A tryptophan in an edge strand sets the character of this binding site: its broad aromatic side chain offers a partner a large apolar surface with little charge to satisfy. It belongs to a CBM11 domain-containing protein from Hadesarchaea archaeon, the target here. Carbohydrate-binding modules of this kind are generally noncatalytic domains that hold sugar chains. The structures are computer models, and the effects on binding are predicted from those models, not measured in the laboratory.

Target sequence: MTRSGSGSGNYAGWGVFLIKPSRHATDLSGYSELRFWVKTPVNLKVEVQDANNRKAARYISSHGWNGQNVWQEIVIPAARFSSADMRRIFGVFLITAESPDVVFYVDNVRWV

Starting binder sequence: MPKAKIEEEDDRLRIELLLSDVTEEELEEASEEYTKKFAEILKRRGGTNVFYPDNVYVKLWKPLR

Co-folded model of the target and the binder:
């Protein structure tokens, strides 16, 4: 979500950042995985964002989502986010859905 | 009608994003409301070592129109 669109895109996003409105970075480099449960009718891009605004992203379709709107646990190895500086993350769980209108559910979001 | 919201449903977080016709101003207002709701949920359920009620901010985004 770093570039503004022309107004014709088919996505919408929701994300958790640390300390509003100012950026506060935390060290996630000691964790092995991001884990969460999800129920979603559409694919989701999951991102982290570091203090230099670099993002690292993975799709849940590559991490266990079977394409159905049923509860599934998603496990993403932390190494998959290595294009971001994991010692200085301020966007800690960022979701972009491949639909501008969607209801999805998350539960038990944690870095382990 | 709410365009975006977060709430608890059966002890799960329900995230509704109906952002097709939302203006940038409405999106910012929704983000502020989402932040309050998410912080309330974290107070009731306990935070994590990454998320807790006083350290989170929620933002919503969409393509510009």
């Amino acid at each position: 979500m770093t570039r503004s669109g022309s107004g014709s895109g088919n996505y919408a996003g929701w994300g958790v950042f640390l300390i509003k409105p100012s950026r506060h970075a935390t060290d996630l480099s000691g964790y092995s995985e991001l884990r969460f449960w999800v129920k979603t009718p559409v694919n989701l891009k999951v991102e982290v964002q570091d203090a230099n605004n670099r993002k690292a992203a993975r799709y849940i379709s590559s991490h266990g989502w079977n394409g159905q709107n049923v509860w599934q646990e998603i496990v993403i190895p932390a190494a998959r986010f290595s294009s971001a500086d994991m010692r200085r993350i301020f966007g800690v769980f960022l979701i972009t859905a491949e639909s501008p209108d969607v209801v999805f559910y998350v539960d038990n979001v944690r870095w382990v | 009608m709410p365009k975006a919201k977060i709430e608890e449903e059966d002890d799960r977080l329900r995230i509704e994003l109906l952002l097709s016709d939302v203006t940038e101003e409405e999106l910012e207002e929704a983000s502020e409301e989402y932040t309050k709701k998410f912080a309330e949920i974290l107070k009731r359920r306990g935070g994590t070592n990454v998320f807790y009620p006083d350290n989170v901010y929620v933002k919503l985004w969409k393509p510009l129109r």

The tryptophan is the target's Trp14. In the starting model, the binder, a 65-residue minibinder, surrounds it with Ile6, Ile15, Leu17, Tyr34, Val58, Leu60 and Trp61. Two binder strands frame the site. Strand 2 pairs with the target's segment from Val102 to Val106, and strand 3 pairs with the segment from Gly13 to Ile19. Charged and polar contacts lie toward the rim, including a salt bridge between the binder's Arg12 and the target's Asp107. Each candidate below is built on the parent, the best design so far, and replaces it only if predicted to be better.

The first candidate carries lysine in place of Leu13, in strand 2. The mutation is predicted to be harmful, so the parent stays. Leu13 lies against the target's Val106 and pairs with it backbone to backbone; Lys13 keeps no reliable contact with the target. Glu9 also loses its hydrogen bond to the target's Tyr105. A likely reason is that a charged side chain suits apolar Val106 poorly.

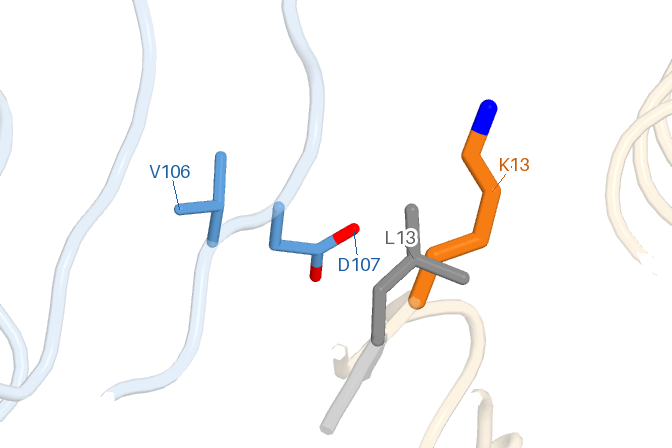
Close-up of lysine (orange) in place of Leu13 (gray), with the target's Val106 and Asp107 in blue. Only one of the repeated predictions is pictured each time, with dashes for its possible hydrogen bonds; the text counts only contacts that most of the models share.

Isoleucine in place of Leu18, at the end of strand 2, is predicted to be harmless, and the parent is unchanged. Both side chains rest against the target's Asp101. Leucine and isoleucine are equally large and equally apolar, which probably explains why the exchange matters so little here.

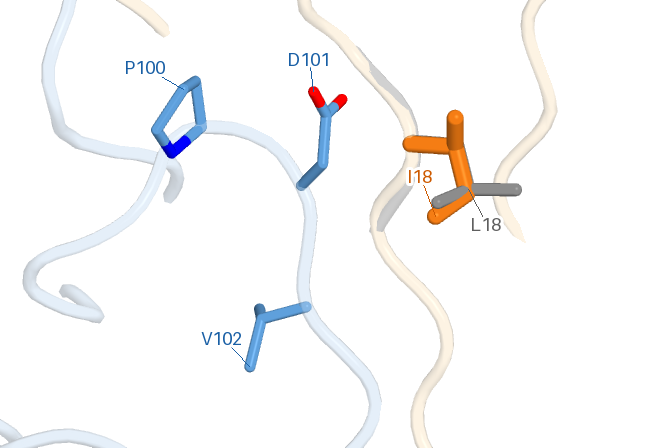
Close-up of isoleucine in place of Leu18, with the target's Pro100, Asp101 and Val102.

Another candidate combines valine in place of Leu13 with valine in place of Lys59, in strand 3. Together they are predicted to be harmful, and neither is kept. Val13 loses both the contact and the backbone pairing with the target's Val106, keeping only a marginal touch on Asp107. Val59 still meets the target's Phe17 and pairs with Gly15, as Lys59 does. The contacts therefore point toward position 13, where the shorter valine may reach too little of the target, but the pair was not separated.

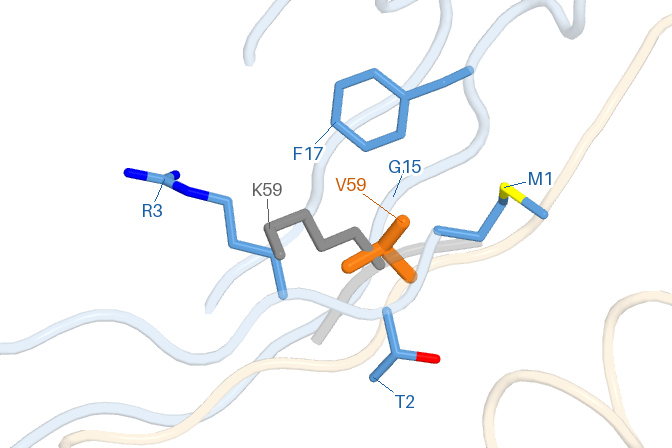
Close-up of valine in place of Lys59, with the target's Met1, Thr2, Arg3, Gly15 and Phe17.

In helix 1, asparagine replaces Phe38, and in the loop that follows, serine replaces Thr48. This pair is predicted to be harmful and is dropped. Phe38 covers the target's Val16, while Thr48 makes only slight contact with Val109. Neither new side chain is placed reliably by the model, so the explanation stays tentative: a polar amide is probably a poor partner for apolar Val16.

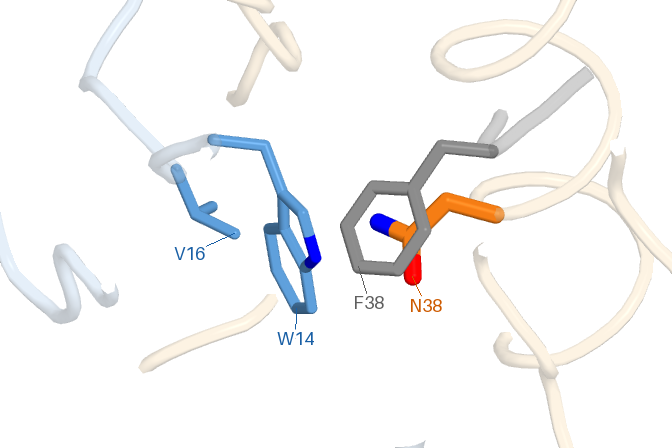
Close-up of asparagine in place of Phe38, with the target's Trp14 and Val16.

The next pair is isoleucine in place of Arg14, in strand 2, and leucine in place of Trp61, in strand 3. It is predicted to be harmful, leaving the parent as it was. Ile14 keeps the target's Tyr105 but loses Val103. Leu61 still pairs with the target's Gly13 and touches Trp14 and Thr96, yet gives up Tyr11, Gly15, Leu94 and the hydrogen bond to Thr96. Leucine is smaller than tryptophan and lacks its polar ring nitrogen, which may account for part of the loss; the share of each mutation is unknown.

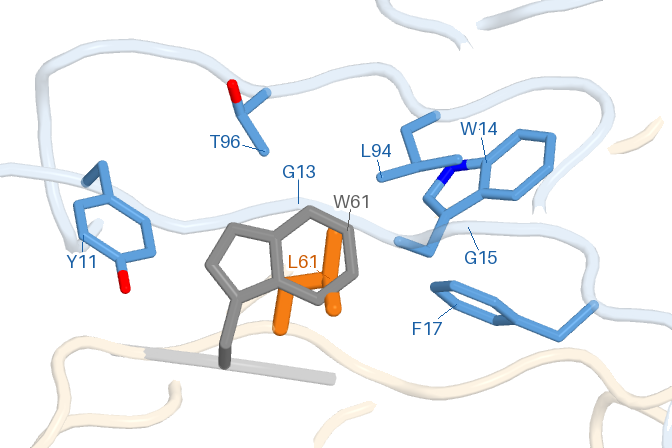
Close-up of leucine in place of Trp61, with the target's Tyr11, Gly13, Trp14, Gly15, Phe17, Leu94 and Thr96.

Methionine in place of Ser20, in the loop after strand 2, is predicted to be harmful, and serine is retained. Ser20 hydrogen-bonds to the target's Asp101 through both its backbone and its side chain. Met20 makes no lasting contact there, and Leu13 loses its backbone pairing with the target's Val106. The apolar methionine side chain cannot replace a hydroxyl's hydrogen bond to an acidic residue, a plausible cause of the decline.

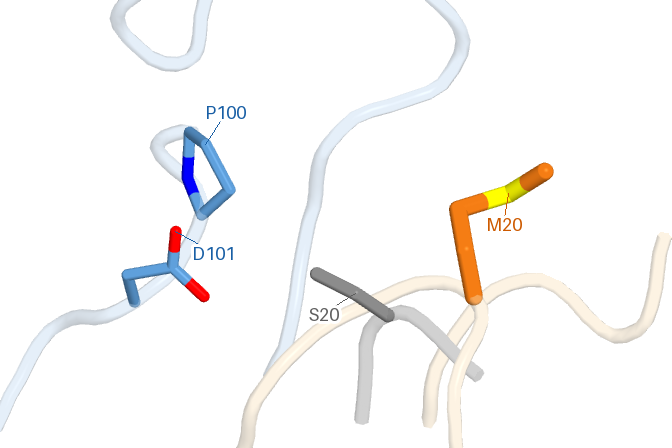
Close-up of methionine in place of Ser20, with the target's Pro100 and Asp101.

Position 14 returns with lysine in place of Arg14. This mutation is predicted to be harmless, though it does not displace the parent. Lys14 touches the same target residues as Arg14, Val103 and Tyr105. Both side chains are long and positively charged, so the substitution probably preserves what this position needs.

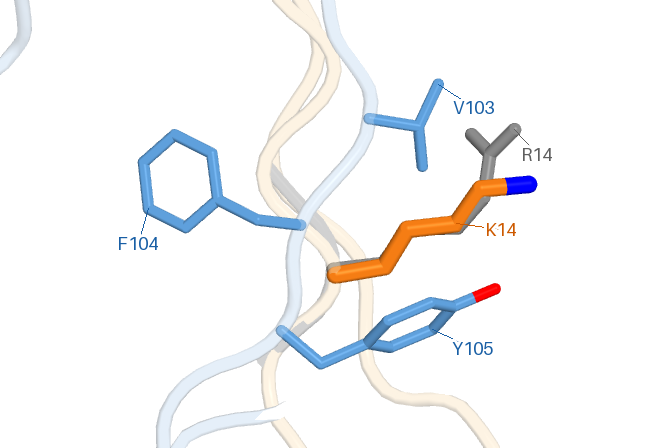
Close-up of lysine in place of Arg14, with the target's Val103, Phe104 and Tyr105.

Serine in place of Val50, in the loop before strand 3, is also predicted to be harmless; the parent keeps valine. Val50 sits against the target's Leu28, Val92 and Trp111, and Ser50 has only faint contact with all three. The contacts alone would suggest a loss, so they do not explain this result. Perhaps this apolar contact contributes little to the predicted binding.

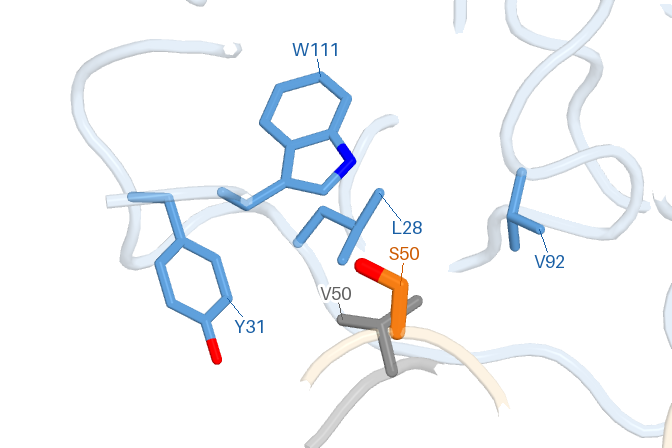
Close-up of serine in place of Val50, with the target's Leu28, Tyr31, Val92 and Trp111.

One candidate has leucine in place of Pro2, near the start of the chain, and histidine in place of Arg14. The two are predicted to be harmful together and are not carried on. Position 2 lacks a reliable target contact before and after. His14 still meets the target's Tyr105 but loses Val103, and Leu13 no longer pairs with Val106. Histidine is shorter than arginine or lysine and often uncharged, which may be why it serves less well, though the effect of Leu2 was not tested separately.

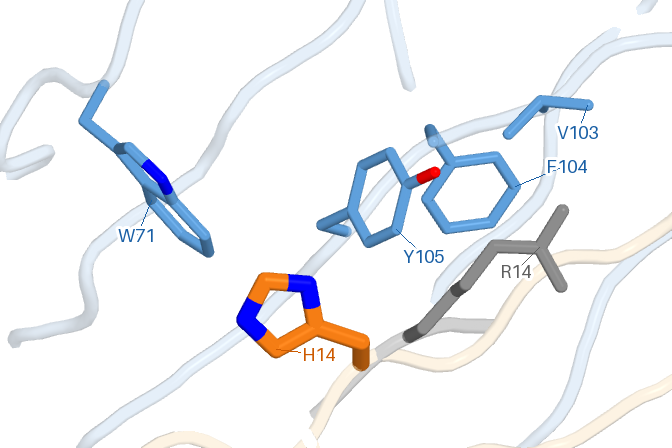
Close-up of histidine in place of Arg14, with the target's Trp71, Val103, Phe104 and Tyr105.

Alanine in place of Leu17, in the middle of strand 2, is predicted to be harmful, and the parent holds. Leu17 touches the target's Ala12, Gly13, Trp14, Val102 and Phe104. Ala17 keeps the backbone pairing with Val102 and the contacts with Ala12 and Val102, but loses the other three. The small methyl group presumably leaves much of the apolar surface around Trp14 and Phe104 uncovered.

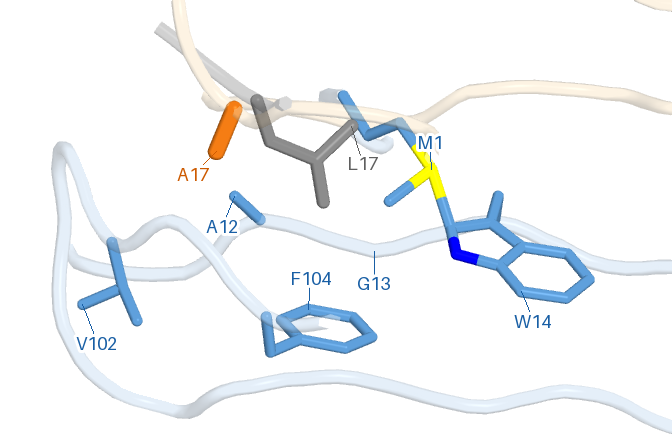
Close-up of alanine in place of Leu17, with the target's Met1, Ala12, Gly13, Trp14, Val102 and Phe104.

At the last residue of the binder, glutamate replaces Arg65. The charge reversal is predicted to be harmless, and the parent is not replaced. Arg65 only grazes the target's Ser8; Glu65 grazes Ser8 and Arg3. With so little contact in either form, the charge at this end of the chain probably has little influence.

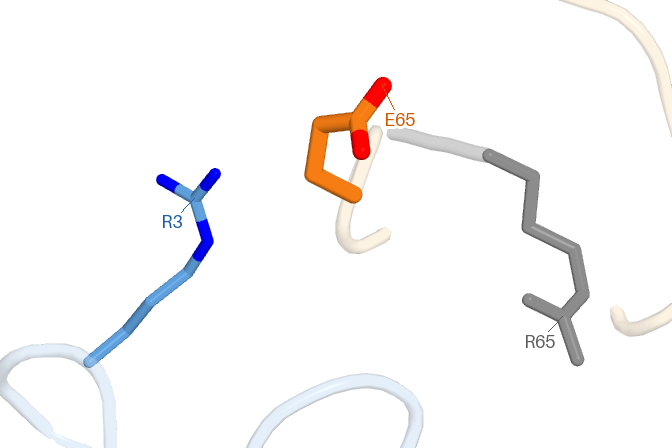
Close-up of glutamate in place of Arg65, with the old binder laid onto the new pose and the target's Arg3 shown.

In the loop before strand 3, glutamate replaces Asp54. This mutation is predicted to be helpful, and Glu54 enters the parent. Both acids make only slight contact with the target's Ile19, and they carry the same charge, with glutamate slightly longer. Elsewhere the binder's Phe38 gains the target's Val109, while Glu9 loses Tyr105. These mixed changes do not clearly explain the gain.

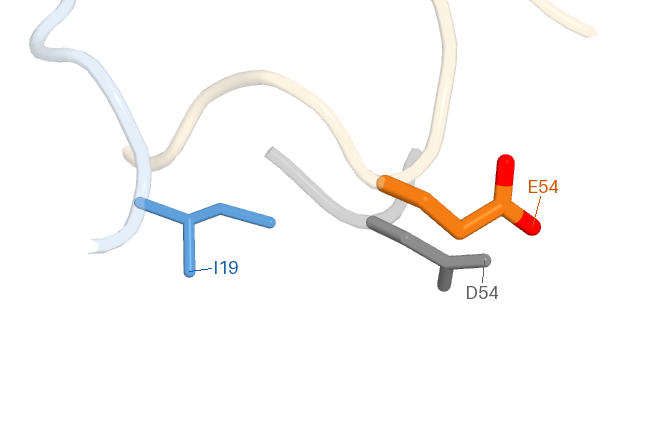
Close-up of glutamate in place of Asp54, with the target's Ile19.

Two methionines come next in helix 1, one in place of Tyr34 and one in place of Phe38. The pair is predicted to be helpful, and both join Glu54 in the parent. Met34 keeps Tyr34's contact with the target's Trp14. Met38 touches Trp14 and Val16 only lightly, whereas Phe38 rests on Val16 and Val109. Glu9 regains its hydrogen bond to the target's Tyr105. Methionine is apolar and so plausibly suits this surface, but which of the two matters more is unresolved.

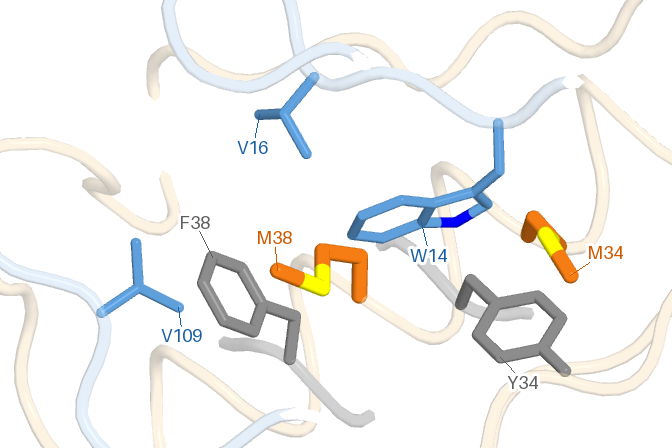
Close-up of methionine in place of Phe38 and of Tyr34, with the target's Trp14, Val16 and Val109.

Asparagine in place of Arg12, at the start of strand 2, is predicted to be harmful, and the parent retains arginine. Both residues touch the target's Trp71 and Asp107, so the list of contacted residues is the same. What differs is charge: arginine is positive and can offset the negative Asp107, while asparagine is neutral, which probably weakens this edge of the interface.

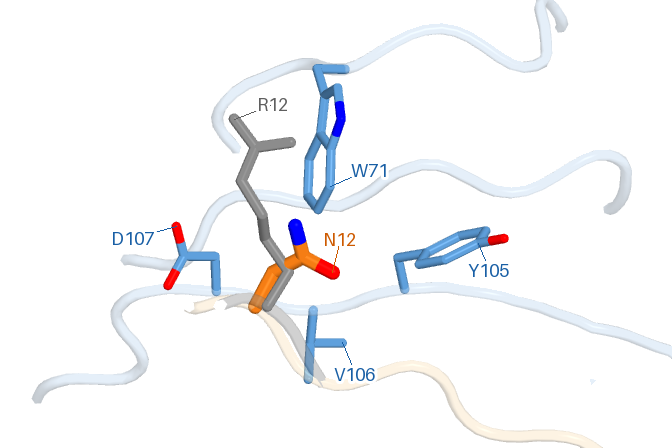
Close-up of asparagine in place of Arg12, with the target's Trp71, Tyr105, Val106 and Asp107.

Isoleucine then replaces both Leu13 and Leu18 in strand 2. The double mutation is predicted to be harmful and is set aside. Ile13 keeps the contact and backbone pairing with the target's Val106, and Ile18 keeps Asp101, so the contacts do not show why. Ile18 alone is predicted to be harmless in the starting design, which puts more suspicion on Ile13, but the parent has changed since then.

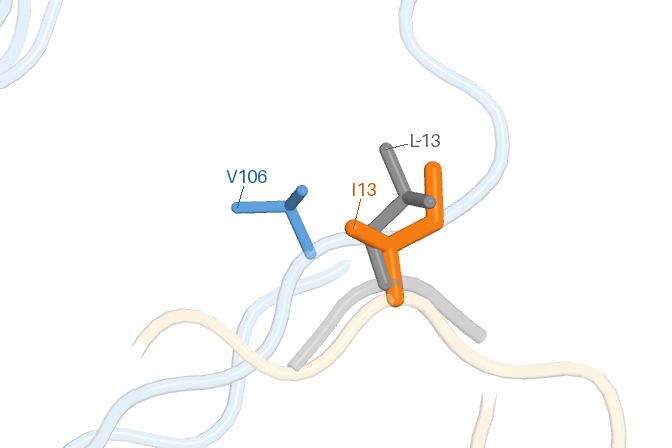
Close-up of isoleucine in place of Leu13, with the target's Val106.

Arginine in place of Asn55, in the loop before strand 3, is paired with asparagine in place of Leu64, near the end of the chain. Together they are predicted to be helpful, and both enter the parent. Arg55 keeps the backbone pairing with the target's Ile19, and Asn64 gains a slight touch on Tyr11. These small changes leave the benefit largely unexplained; a polar side chain may simply suit position 64, where Leu64 has no reliable apolar partner.

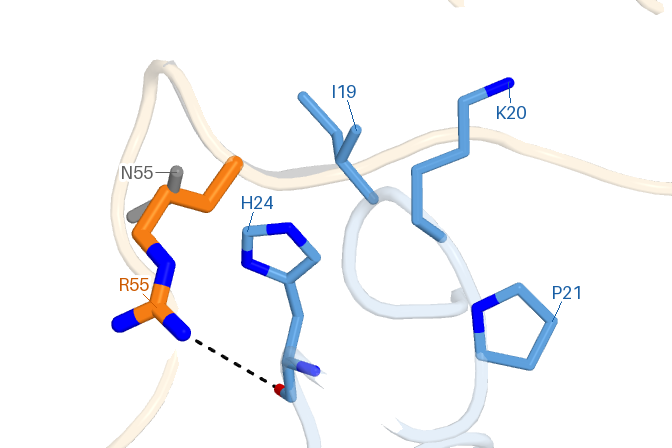
Close-up of arginine in place of Asn55, with the target's Ile19, Lys20, Pro21 and His24.

Threonine in place of Ile15, in strand 2, is predicted to be strongly harmful, so isoleucine remains. Thr15 still touches the target's Trp14 and Phe104, keeps the backbone pairing with Phe104 and even gains a hydrogen bond to Trp14. Around it, however, Leu17 and Leu60 lose contact with Trp14, and Leu13 with Val106. Threonine is smaller and more polar than isoleucine, probably a poor exchange between two aromatic residues, and the added hydrogen bond does not compensate.

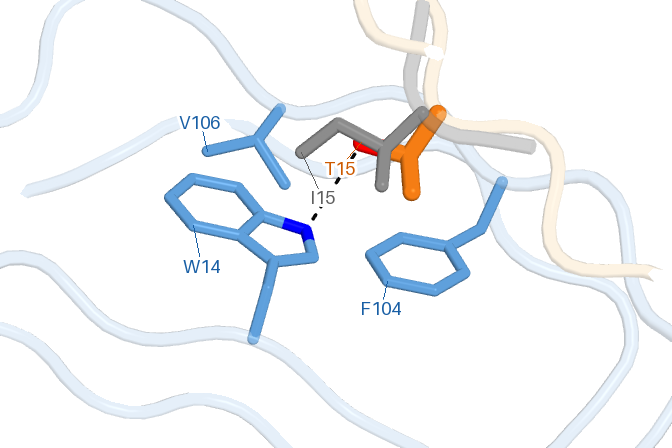
Close-up of threonine in place of Ile15, with the target's Trp14, Phe104 and Val106.

Phenylalanine in place of Leu13 is combined with tyrosine in place of Trp61. This pair is predicted to be strongly harmful, and the parent stands. Phe13 still touches the target's Val106 but loses the backbone pairing. Tyr61 keeps the pairing with Gly13 and the hydrogen bond to Thr96, and its side chain adds hydrogen bonds to the backbone of Trp14 and Ile95, yet it loses contact with Gly15 and Leu94. Tyrosine's smaller ring may cover less apolar surface than tryptophan's, but the damage cannot be divided between the two mutations.

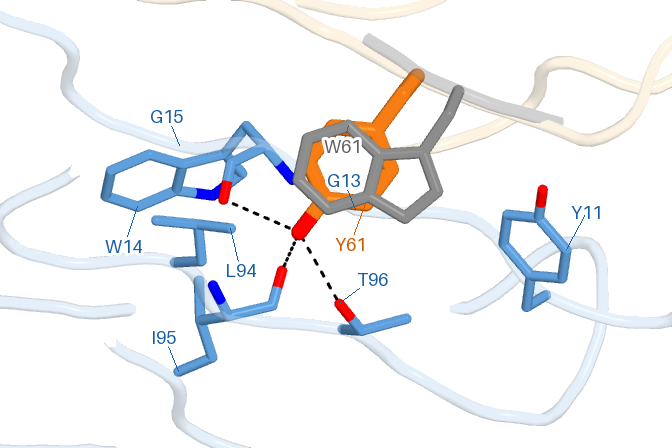
Close-up of tyrosine in place of Trp61, with the target's Tyr11, Gly13, Trp14, Gly15, Leu94, Ile95 and Thr96.

Glutamine in place of Glu16, in strand 2, accompanies tyrosine in place of Lys59, in strand 3. The combination is predicted to be helpful and becomes the parent. Gln16 keeps Glu16's contact with the target's Val103. Tyr59 retains Phe17 and the backbone pairing with Gly15, and adds Arg3. An aromatic ring is a natural partner for Phe17, which may explain some of the gain, though Gln16 could contribute as well.

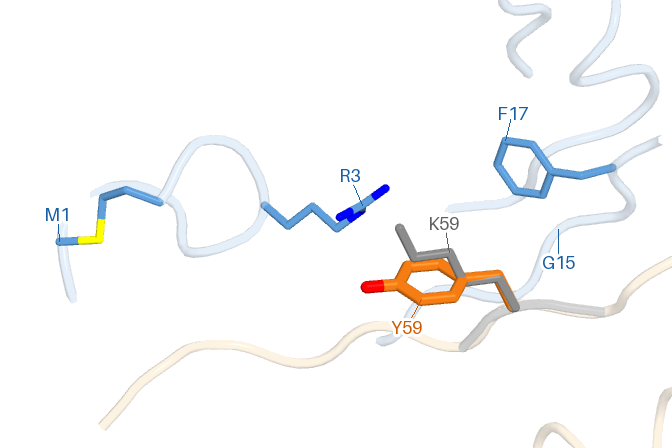
Close-up of tyrosine in place of Lys59, with the target's Met1, Arg3, Gly15 and Phe17.

This last candidate is the best design overall, and its binding is predicted to be far better than that of the starting binder. It carries Gln16, Met34, Met38, Glu54, Arg55, Tyr59 and Asn64. In its model, Arg55 also hydrogen-bonds through its side chain to the backbone of the target's Lys20 and touches His24.

Final binder sequence: MPKAKIEEEDDRLRIQLLLSDVTEEELEEASEEMTKKMAEILKRRGGTNVFYPERVYVYLWKPNR

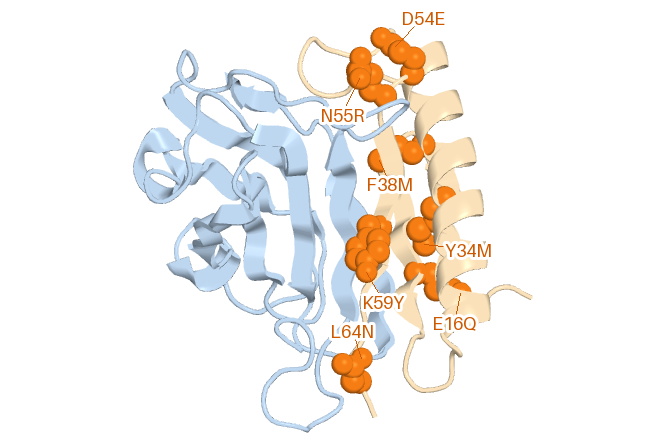
The whole final complex, with the target in pale blue, the binder in pale orange and the side chains that differ from the start as orange spheres.

Taken together, the predictions favor a binder that covers the target's Trp14 with apolar side chains held by two paired strands. In strand 2, Ile15 and Leu17 carry much of this surface: a smaller, more polar threonine and a small alanine are each predicted to be harmful alone. Leucine is also favored at position 13, against Val106. Lysine fails there by itself, while valine, isoleucine and phenylalanine appear only in harmful pairs. In strand 3, tryptophan is the favored residue at position 61, although leucine and tyrosine were tried there only alongside other mutations.

The helix facing Trp14 and Val16 appears to want apolar side chains. Methionine at positions 34 and 38 is helpful as a pair, and asparagine at 38 belongs to a harmful one. Toward the rim, polar chemistry has specific places. Arginine at position 12 suits Asp107, serine at 20 suits Asp101, and a long, positive side chain suits position 14. Glutamate at 54 is favored without a clear reason. Tyrosine at 59 and arginine at 55 are promising, but each arrived with a partner mutation. Positions 18, 50 and 65 tolerate the single changes tried and offer some freedom.

The predictions advise against placing charge or extra polarity in the apolar center, trimming the side chains that cover Trp14, or removing the polar groups that meet the target's acidic residues. They also caution against judging a mutation by its contacts alone: a new hydrogen bond can accompany a large predicted loss, and a weakened contact can prove harmless.